Engineer: The binder covers a patch of Bacillaceae acylphosphatase made of one helix face, the glycine-rich loop leading into it, and a neighbouring loop bearing arginine, tyrosine and proline.

The target is: MPRYDITVTGRVQGVGFRYFAQLEAKQRELTGWVKNEDDGSVRMEAEGKEEALNNFIRALAQARYPAEVDDIIPLTIESVETESDFRIIH

The starting design, an 86-residue minibinder, is: MLFELLKKFYEKLKKQGKEDDASVILWAMQYLLEYLKKGDISKFKDAIELFEMAFKDADEEDKEDVKEILKKMKEEYKEEVKKQKQ

The predicted pose of the binder on its target:
């Protein structure tokens, strides 16, 4: 299954965005992780069916107040295939 | 009422400086309002799941609030499901 490295910029830290991402990923049966970066962005890796990944990215782009997404930058990376959840990491 | 419990907990979390946790309350309220507007029961379920995930490991000082709110959410969810069967 494909895996994406995703960087999200905007007002995305301190606004519950990682929990929103976790919910959306789990509902689409995606595995991986999400974390805050020191530069103010949110970084994640997500793995699953390509259609589910595309719908997930679309949902992130439509995050509402208190979040405000400026850019989403996905890159295809090598799949891991051993994960069973989507975790918030630190 | 559920929204009053959520608002009170939101303000408590804000005073504690727990901005991510407080924002989860706003997200949960938005899902509940979307349910009330469109009747999509899955949005009520989304609100419960988000709240439960975010507060699974809540601080000791917040555990009673979390327990009370989850109980109320689940009770109201059951009532709303019954309404859709009638």
């Amino acid at each position: 299954m494909p895996r994406y490295d995703i960087t999200v910029t905007g007002r995305v830290q301190g606004v519950g965005f990682r929990y929103f991402a976790q919910l959306e990923a789990k509902q689409r049966e995606l595995t991986g992780w999400v974390k805050n970066e020191d530069d103010g962005s949110v970084r994640m890796e997500a793995e699953g069916k390509e259609e589910a990944l595309n719908n997930f990215i679309r949902a992130l782009a439509q995050a509402r107040y208190p979040a405000e997404v400026d850019d989403i930058i996905p890159l295809t990376i090598e799949s891991v295939e051993t994960e069973s959840d989507f975790r918030i990491i630190h | 009422m559920l929204f009053e419990l959520l608002k009170k907990f939101y303000e408590k979390l804000k005073k504690q400086g727990k901005e991510d946790d407080a924002s989860v309350i706003l997200w949960a309220m938005q899902y509940l309002l979307e349910y009330l507007k469109k009747g999509d029961i899955s949005k009520f379920k989304d609100a419960i799941e988000l709240f439960e995930m975010a507060f699974k490991d809540a601080d000791e000082e917040d555990k009673e609030d979390v327990k009370e709110i989850l109980k109320k959410m689940k009770e109201e969810y059951k009532e709303e499901v019954k309404k859709q069967k009638q």

How do they meet?

Analyst: The binder's second helix reaches the target loops around Val15 and Pro66, and joins its third helix in covering the target helix around Tyr19 and Leu23. All structures and outcomes here are computed rather than measured, with each effect drawn from a comparison of predicted interfaces. Every variant is made from the best design so far and compared with it.

Engineer: The first variant changes binder serine 23 to methionine, glutamate 34 to glutamine and leucine 50 to glycine. On the target, Ser23 touches Val15, Glu34 forms a salt bridge with Arg64, and Leu50 rests against Tyr19 and Leu23. What happens?

Analyst: It is a far poorer predicted binder, with no reliable placement on the target. Crowding at the loop, a lost charge pair and a helix loosened by glycine could each contribute, but their effects cannot be separated.

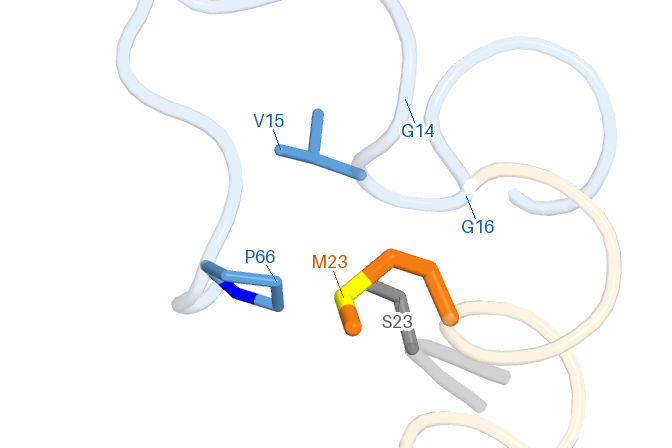
Serine 23 to methionine, with the old side chain gray, the new one orange, and target Gly14, Val15, Gly16 and Pro66 blue. Here and below, any dashes link polar atoms that lie close in one sampled model; the discussion ignores those that don't recur across predictions.

Engineer: Binder Met53, in the third helix, lies across target Gln22, Leu23 and Lys26. What about methionine 53 to tryptophan?

Analyst: That gives a much poorer predicted binder. Of those partners, tryptophan keeps only Lys26. Its broad, rigid ring probably cannot settle where the slimmer chain does.

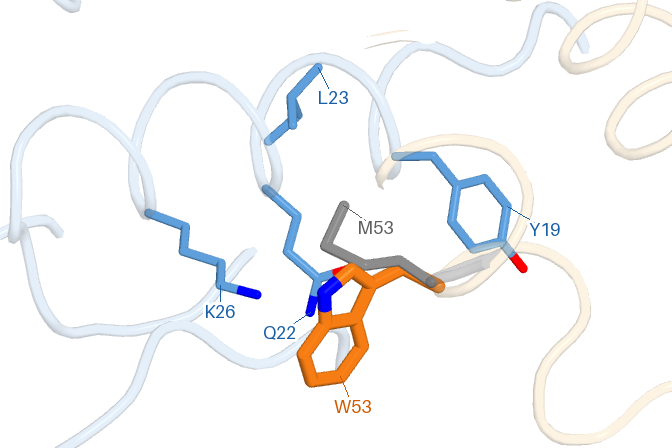
Methionine 53 to tryptophan, beside target Tyr19, Gln22, Leu23 and Lys26.

Engineer: And tryptophan 27 to phenylalanine? From the second helix, Trp27 hydrogen-bonds to the target's Val15 backbone and contacts its Phe20, Ala63 and Pro66.

Analyst: The variant is a far poorer predicted binder. Phenylalanine reaches only target Gly16 and Phe20. It has no ring NH to donate the hydrogen bond, and seems too small to span both loops.

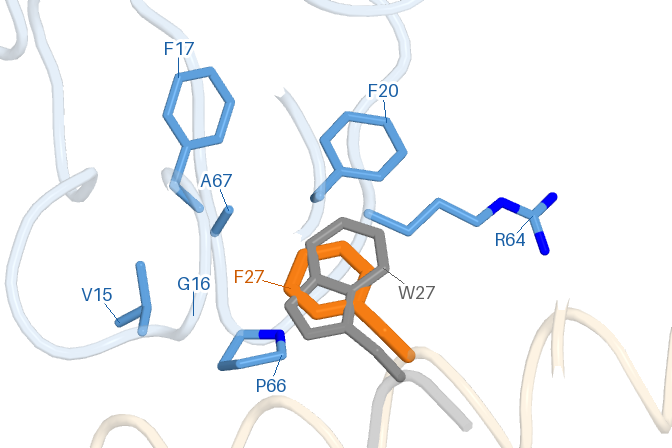
Tryptophan 27 to phenylalanine, with target Val15, Gly16, Phe20 and Pro66.

Engineer: Binder Val24 leans on target Tyr19. How does valine 24 to isoleucine fare?

Analyst: It makes a poorer predicted binder. Isoleucine keeps Tyr19 and adds target Gly16, but binder Glu34 loses its salt bridge to target Arg64. The extra carbon may nudge the helix enough to disturb that distant pairing.

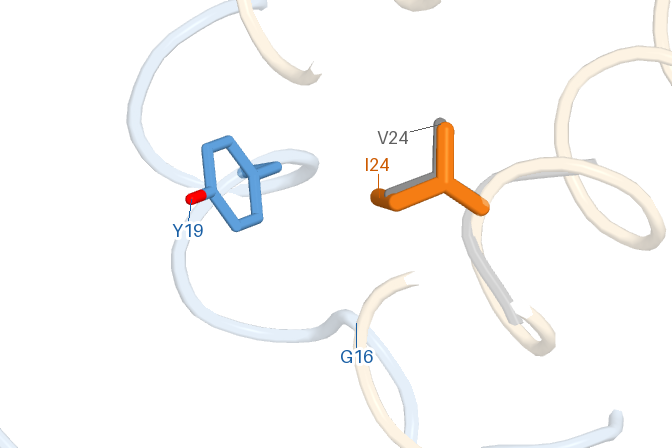
Valine 24 to isoleucine, next to target Gly16 and Tyr19.

Engineer: Take serine 23 to glutamate, tryptophan 27 to phenylalanine and aspartate 46 to leucine together. Ser23 touches target Val15, Trp27 bridges the loops, and Asp46 hydrogen-bonds to target Gln27.

Analyst: The result is a much poorer predicted binder, without a dependable bound arrangement. The phenylalanine is already costly alone, so this says little about the other substitutions.

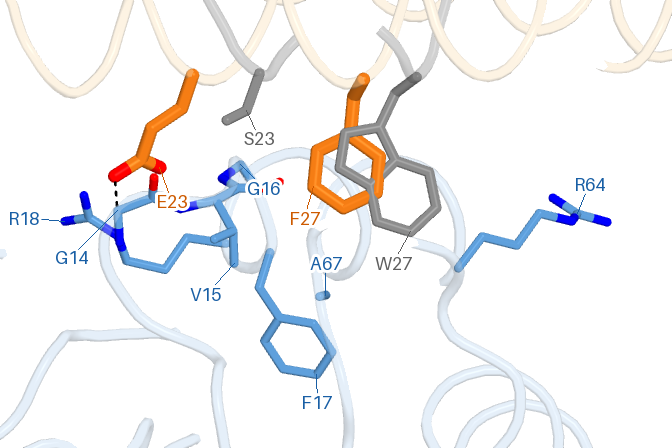
Tryptophan 27 to phenylalanine and serine 23 to glutamate, near target Gly14, Val15, Gly16 and Arg18.

Engineer: What does leucine 26 to alanine do? The leucine sits against target Pro66.

Analyst: It leaves a far poorer predicted binder. Alanine holds no consistent contact with the target, suggesting that this position needs enough nonpolar reach to cover the proline ring.

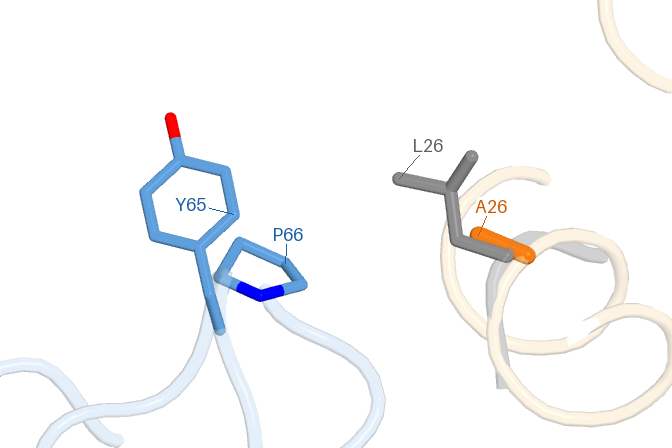
Leucine 26 to alanine, opposite target Tyr65 and Pro66.

Engineer: Binder Tyr31 contacts target Leu23 and hydrogen-bonds to target Glu24. What follows from tyrosine 31 to alanine?

Analyst: A much poorer predicted binder. Alanine has no lasting partner, and although binder Trp27 gains target Ala67, binder Met53 loses target Lys26. Removing the ring probably uncovers part of the target helix.

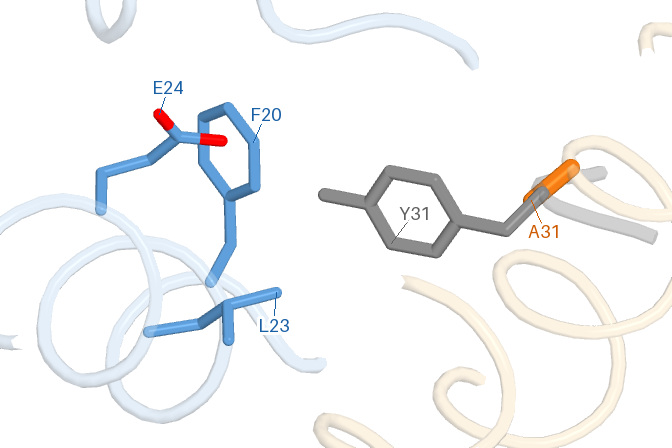
Tyrosine 31 to alanine, with target Phe20, Leu23 and Glu24.

Engineer: And tyrosine 31 to isoleucine, replacing the same partner of target Leu23 and Glu24?

Analyst: This too is a far poorer predicted binder. Isoleucine only grazes target Arg64. Binder Ser23 gains target Pro66, while Met53 again loses target Lys26. Hydrophobicity alone appears insufficient, so tyrosine's length, ring or hydroxyl probably matters.

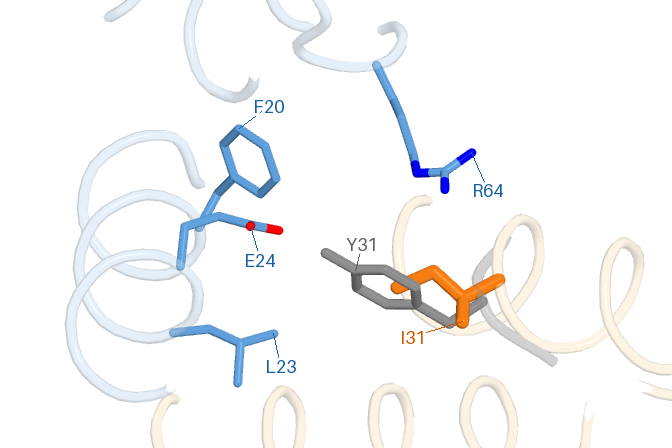
Tyrosine 31 to isoleucine, among target Phe20, Leu23, Glu24 and Arg64.

Engineer: Binder Ala54 touches target Tyr19. What about alanine 54 to glycine?

Analyst: Removing that methyl group yields a much poorer predicted binder. Glycine hardly meets Tyr19. Binder Leu26 and Trp27 gain target Tyr65 and Ala67 respectively, but the Glu34 salt bridge and Met53's contact with target Lys26 disappear. Both lost packing and a more flexible helix are plausible causes.

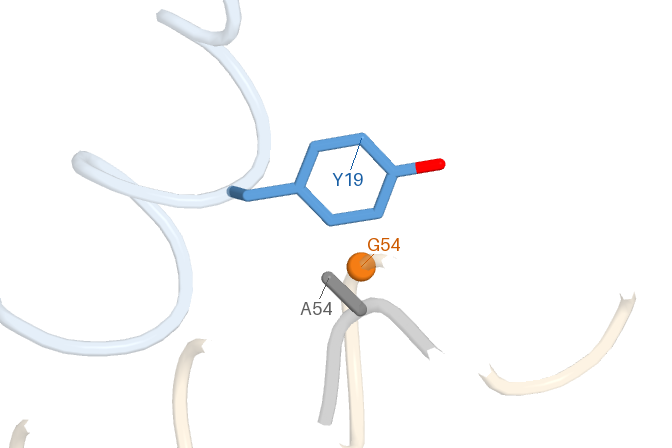
Alanine 54 to glycine, beside target Tyr19.

Engineer: Consider aspartate 20 to glutamate, serine 23 to asparagine and alanine 54 to threonine. On the target, Asp20 touches Gly14, hydrogen-bonds to the Val15 and Gly16 backbone, and pairs with Arg18. Ser23 meets target Val15, and Ala54 target Tyr19.

Analyst: It is about as good a predicted binder as the starting design, which stays the best so far. Glu20 keeps the salt bridge and reaches target Tyr19, but loses the Val15 hydrogen bond. Asn23 bonds to the target's Gly14 backbone and touches its Val15 and Pro66, while Thr54 stays on Tyr19. Binder Trp27 adds target Phe17 and Ala67, and Tyr31 adds target Phe20. These extra contacts bring no clear benefit, perhaps because gains and costs cancel.

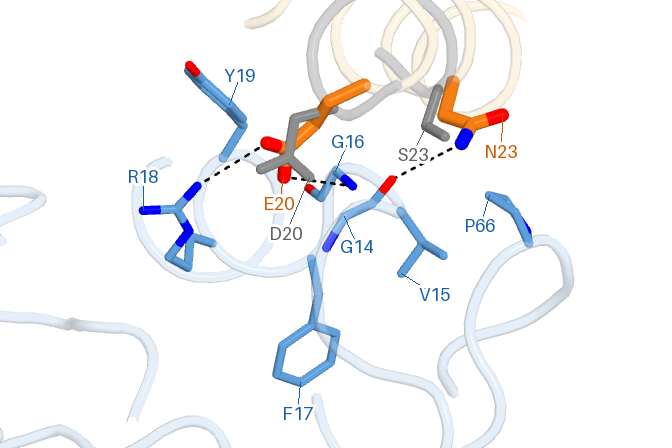
Aspartate 20 to glutamate and serine 23 to asparagine, with target Gly14, Val15, Gly16, Arg18, Tyr19 and Pro66.

Engineer: What about alanine 54 to isoleucine alone, at that contact with target Tyr19?

Analyst: It is a poorer predicted binder. Isoleucine still meets Tyr19, as binder Met53 and Asp57 now do, the latter with a hydrogen bond. However, Met53 leaves target Lys26, so the bulk may shift how the third helix sits.

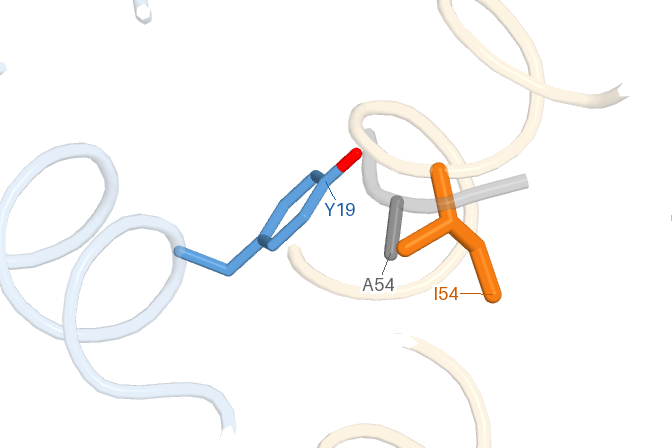
Alanine 54 to isoleucine, facing target Tyr19.

Engineer: How does methionine 53 to leucine compare, where methionine covers target Gln22, Leu23 and Lys26?

Analyst: Leucine makes a better predicted binder and is carried forward. Its partners are identical, so contacts alone do not explain the gain. Leucine suits helices and is less flexible, which may let it fill the site at a lower cost in lost motion.

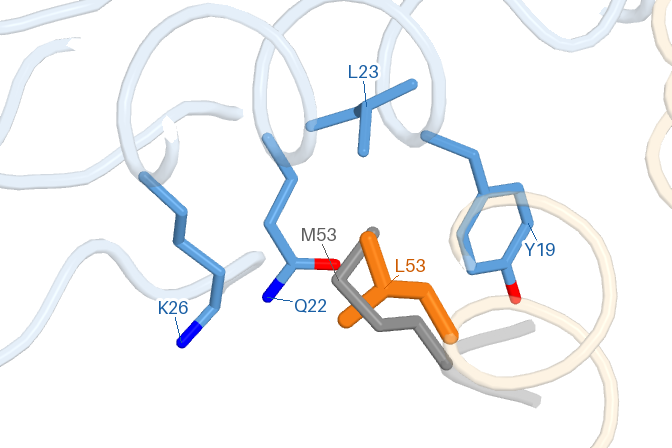
Methionine 53 to leucine, beside target Tyr19, Gln22, Leu23 and Lys26.

Engineer: With Leu53 in place, what does aspartate 46 to methionine do? The aspartate hydrogen-bonds to target Gln27.

Analyst: The substitution produces a poorer predicted binder. Methionine contacts target Leu23 but gives up the hydrogen bond, and the nonpolar contact apparently does not repay that loss.

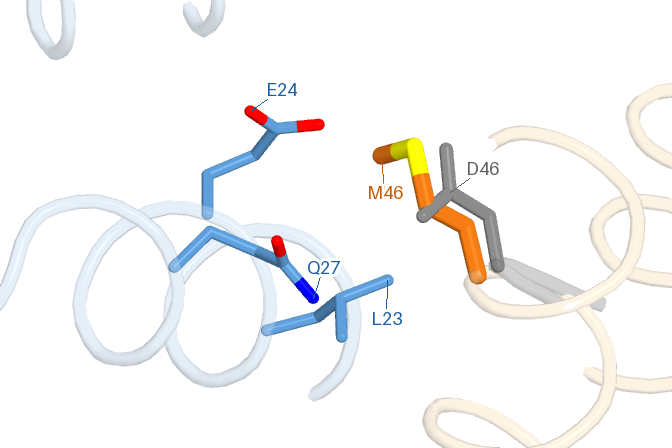
Aspartate 46 to methionine, near target Leu23, Glu24 and Gln27.

Engineer: Now combine tryptophan 27 to isoleucine, glutamine 30 to tyrosine and aspartate 46 to glycine. Here Trp27 bonds to the target's Val15 backbone and touches its Phe20, Ala63 and Arg64. Gln30 meets target Arg64 and bonds to the Tyr65 backbone, while Asp46 bonds to target Gln27.

Analyst: Together they give a far poorer predicted binder. Ile27 reaches only target Gly16, Tyr30 lies against and hydrogen-bonds to target Arg64, and Gly46 merely brushes target Leu23 and Gln27. Binder Tyr31 regains its bond to target Glu24, but Leu26 loses target Pro66 and Glu34 its salt bridge. Losing tryptophan is a likely contributor, though nothing here isolates it.

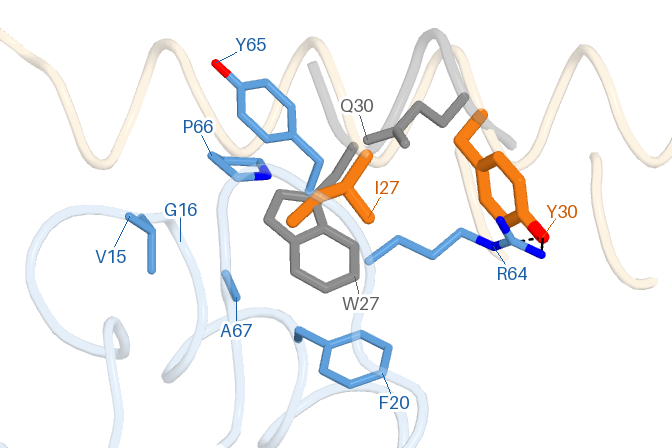
Tryptophan 27 to isoleucine and glutamine 30 to tyrosine, with target Gly16, Phe20, Arg64 and Tyr65.

Engineer: What of tryptophan 27 to phenylalanine alone in the Leu53 design, starting from those same tryptophan contacts?

Analyst: Once more it is a much poorer predicted binder. Phenylalanine meets only target Gly16 and Phe20, and binder Tyr31's recovered bond to target Glu24 evidently cannot compensate.

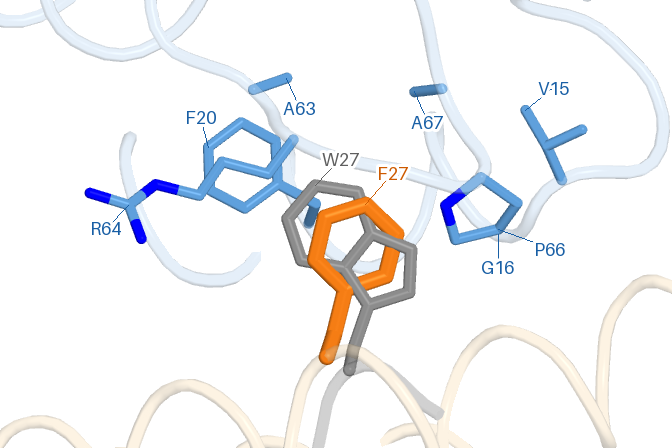
Tryptophan 27 to phenylalanine, among target Val15, Gly16, Phe20, Ala63 and Arg64.

Engineer: And tryptophan 27 to arginine, in that spot between target Val15, Phe20, Ala63 and Arg64?

Analyst: Arginine makes a far poorer predicted binder, with no trustworthy docking position. It can donate hydrogen bonds, but a positive charge probably suits neither this largely nonpolar pocket nor the target's nearby Arg64.

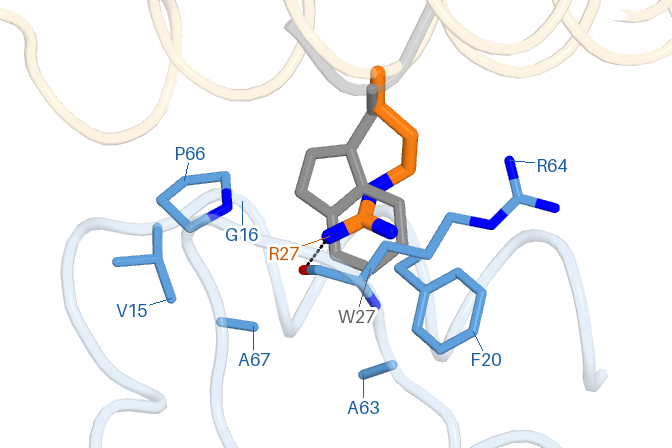
Tryptophan 27 to arginine, with target Val15, Phe20, Ala63 and Arg64.

Engineer: Binder Leu50 rests on target Tyr19 and Leu23. What about leucine 50 to isoleucine?

Analyst: This is a better predicted binder, so Ile50 joins Leu53 in the best design so far. Isoleucine contacts target Tyr19 and Phe20, binder Glu49 picks up target Leu23, and Trp27 loses target Arg64. Branching closer to the backbone may fit the aromatic pair more snugly.

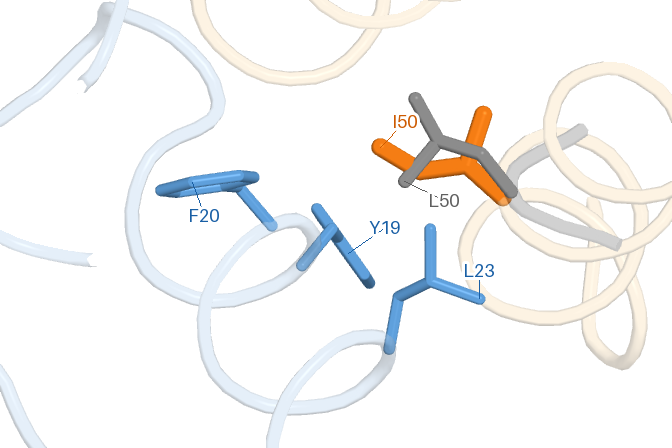
Leucine 50 to isoleucine, against target Tyr19, Phe20 and Leu23.

Engineer: In that design, binder Ser23 touches target Val15 and hydrogen-bonds to the target's Gly14 backbone. How does serine 23 to leucine fare?

Analyst: It is a much poorer predicted binder, and no convincing complex emerges. Leucine's side chain cannot make that bond and may crowd the loop. Asparagine is tolerated in the earlier combination, so polarity may matter alongside size.

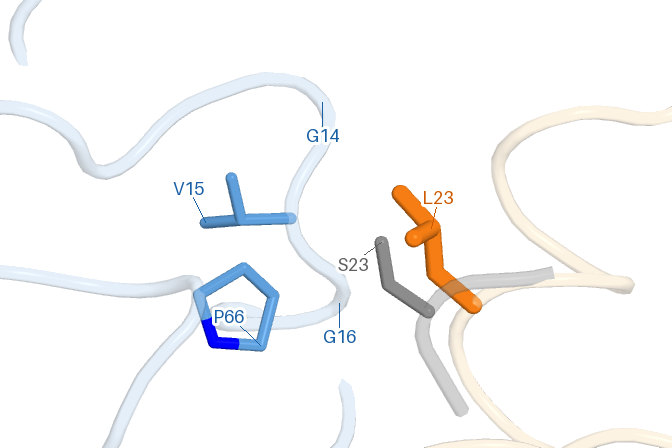
Serine 23 to leucine, near target Gly14, Val15, Gly16 and Pro66.

Engineer: What about aspartate 20 to glutamate, leucine 26 to isoleucine and glutamine 30 to glycine? On the target, Asp20 engages Gly14, the Val15 and Gly16 backbone, and Arg18. Leu26 touches target Pro66, and Gln30 bonds to the target's Tyr65 backbone.

Analyst: The combination is a better predicted binder, and all three substitutions are kept. Glu20 retains its target partners except Val15, Ile26 covers target Tyr65 and Pro66, and Gly30 only skims target Arg64. Binder Trp27, Tyr31 and Asp46 gain target Gly16, Arg64 and Leu23 respectively, while Ser23 loses its hydrogen bond. The helix may settle closer to the loops, but no single substitution can take the credit.

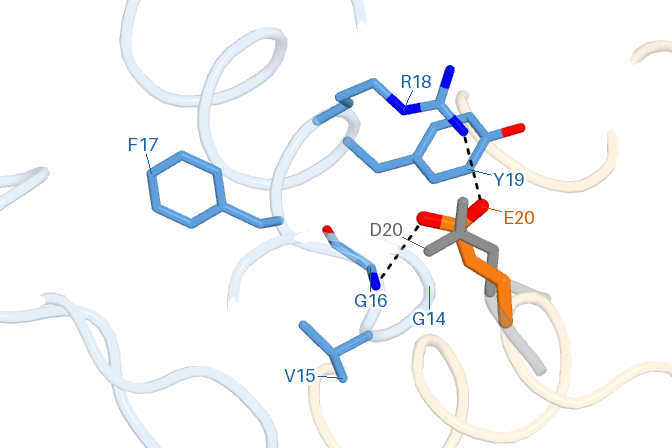
Aspartate 20 to glutamate, with target Gly14, Val15, Gly16 and Arg18.

Engineer: Which design is best overall?

Analyst: The one carrying Glu20, Ile26, Gly30, Ile50 and Leu53. It is a far better predicted binder than the start, with a confidently modelled interface.

Its sequence is: MLFELLKKFYEKLKKQGKEEDASVIIWAMGYLLEYLKKGDISKFKDAIEIFELAFKDADEEDKEDVKEILKKMKEEYKEEVKKQKQ

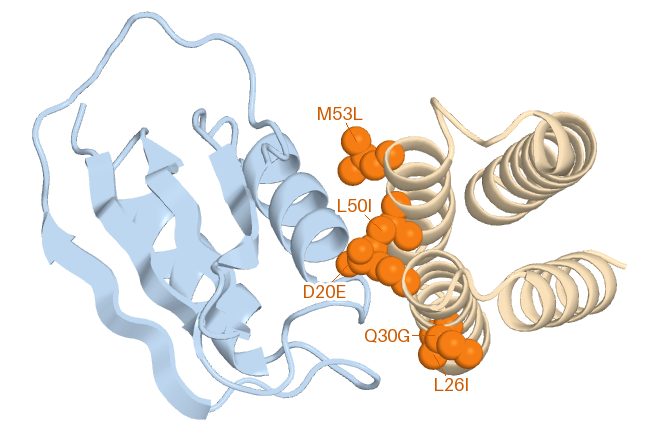
The whole final complex, with the target pale blue, the binder pale orange, and side chains that differ from the start as orange spheres.

Engineer: So what does this target want from a binder?

Analyst: On the binder's second helix, the predictions favor tryptophan at 27, spanning both target loops and bonding to the Val15 backbone. Around it they favor leucine or isoleucine at 26 for target Pro66, tyrosine at 31 for target Leu23, valine at 24 and a small polar residue at 23. Acidic residues at 20 and 34 pair with target Arg18 and Arg64, though neither position is tested alone.

On the third helix, they favor closely fitted aliphatic side chains along the target helix: isoleucine at 50, leucine at 53 and alanine at 54, with aspartate at 46 for target Gln27. They argue against replacing binder Trp27 or Tyr31, trimming positions 26 or 54, or introducing leucine at 23, isoleucine at 24 or 54, methionine at 46 or tryptophan at 53. On this surface, predicted binding seems to follow side-chain fit more than added bulk or extra contacts.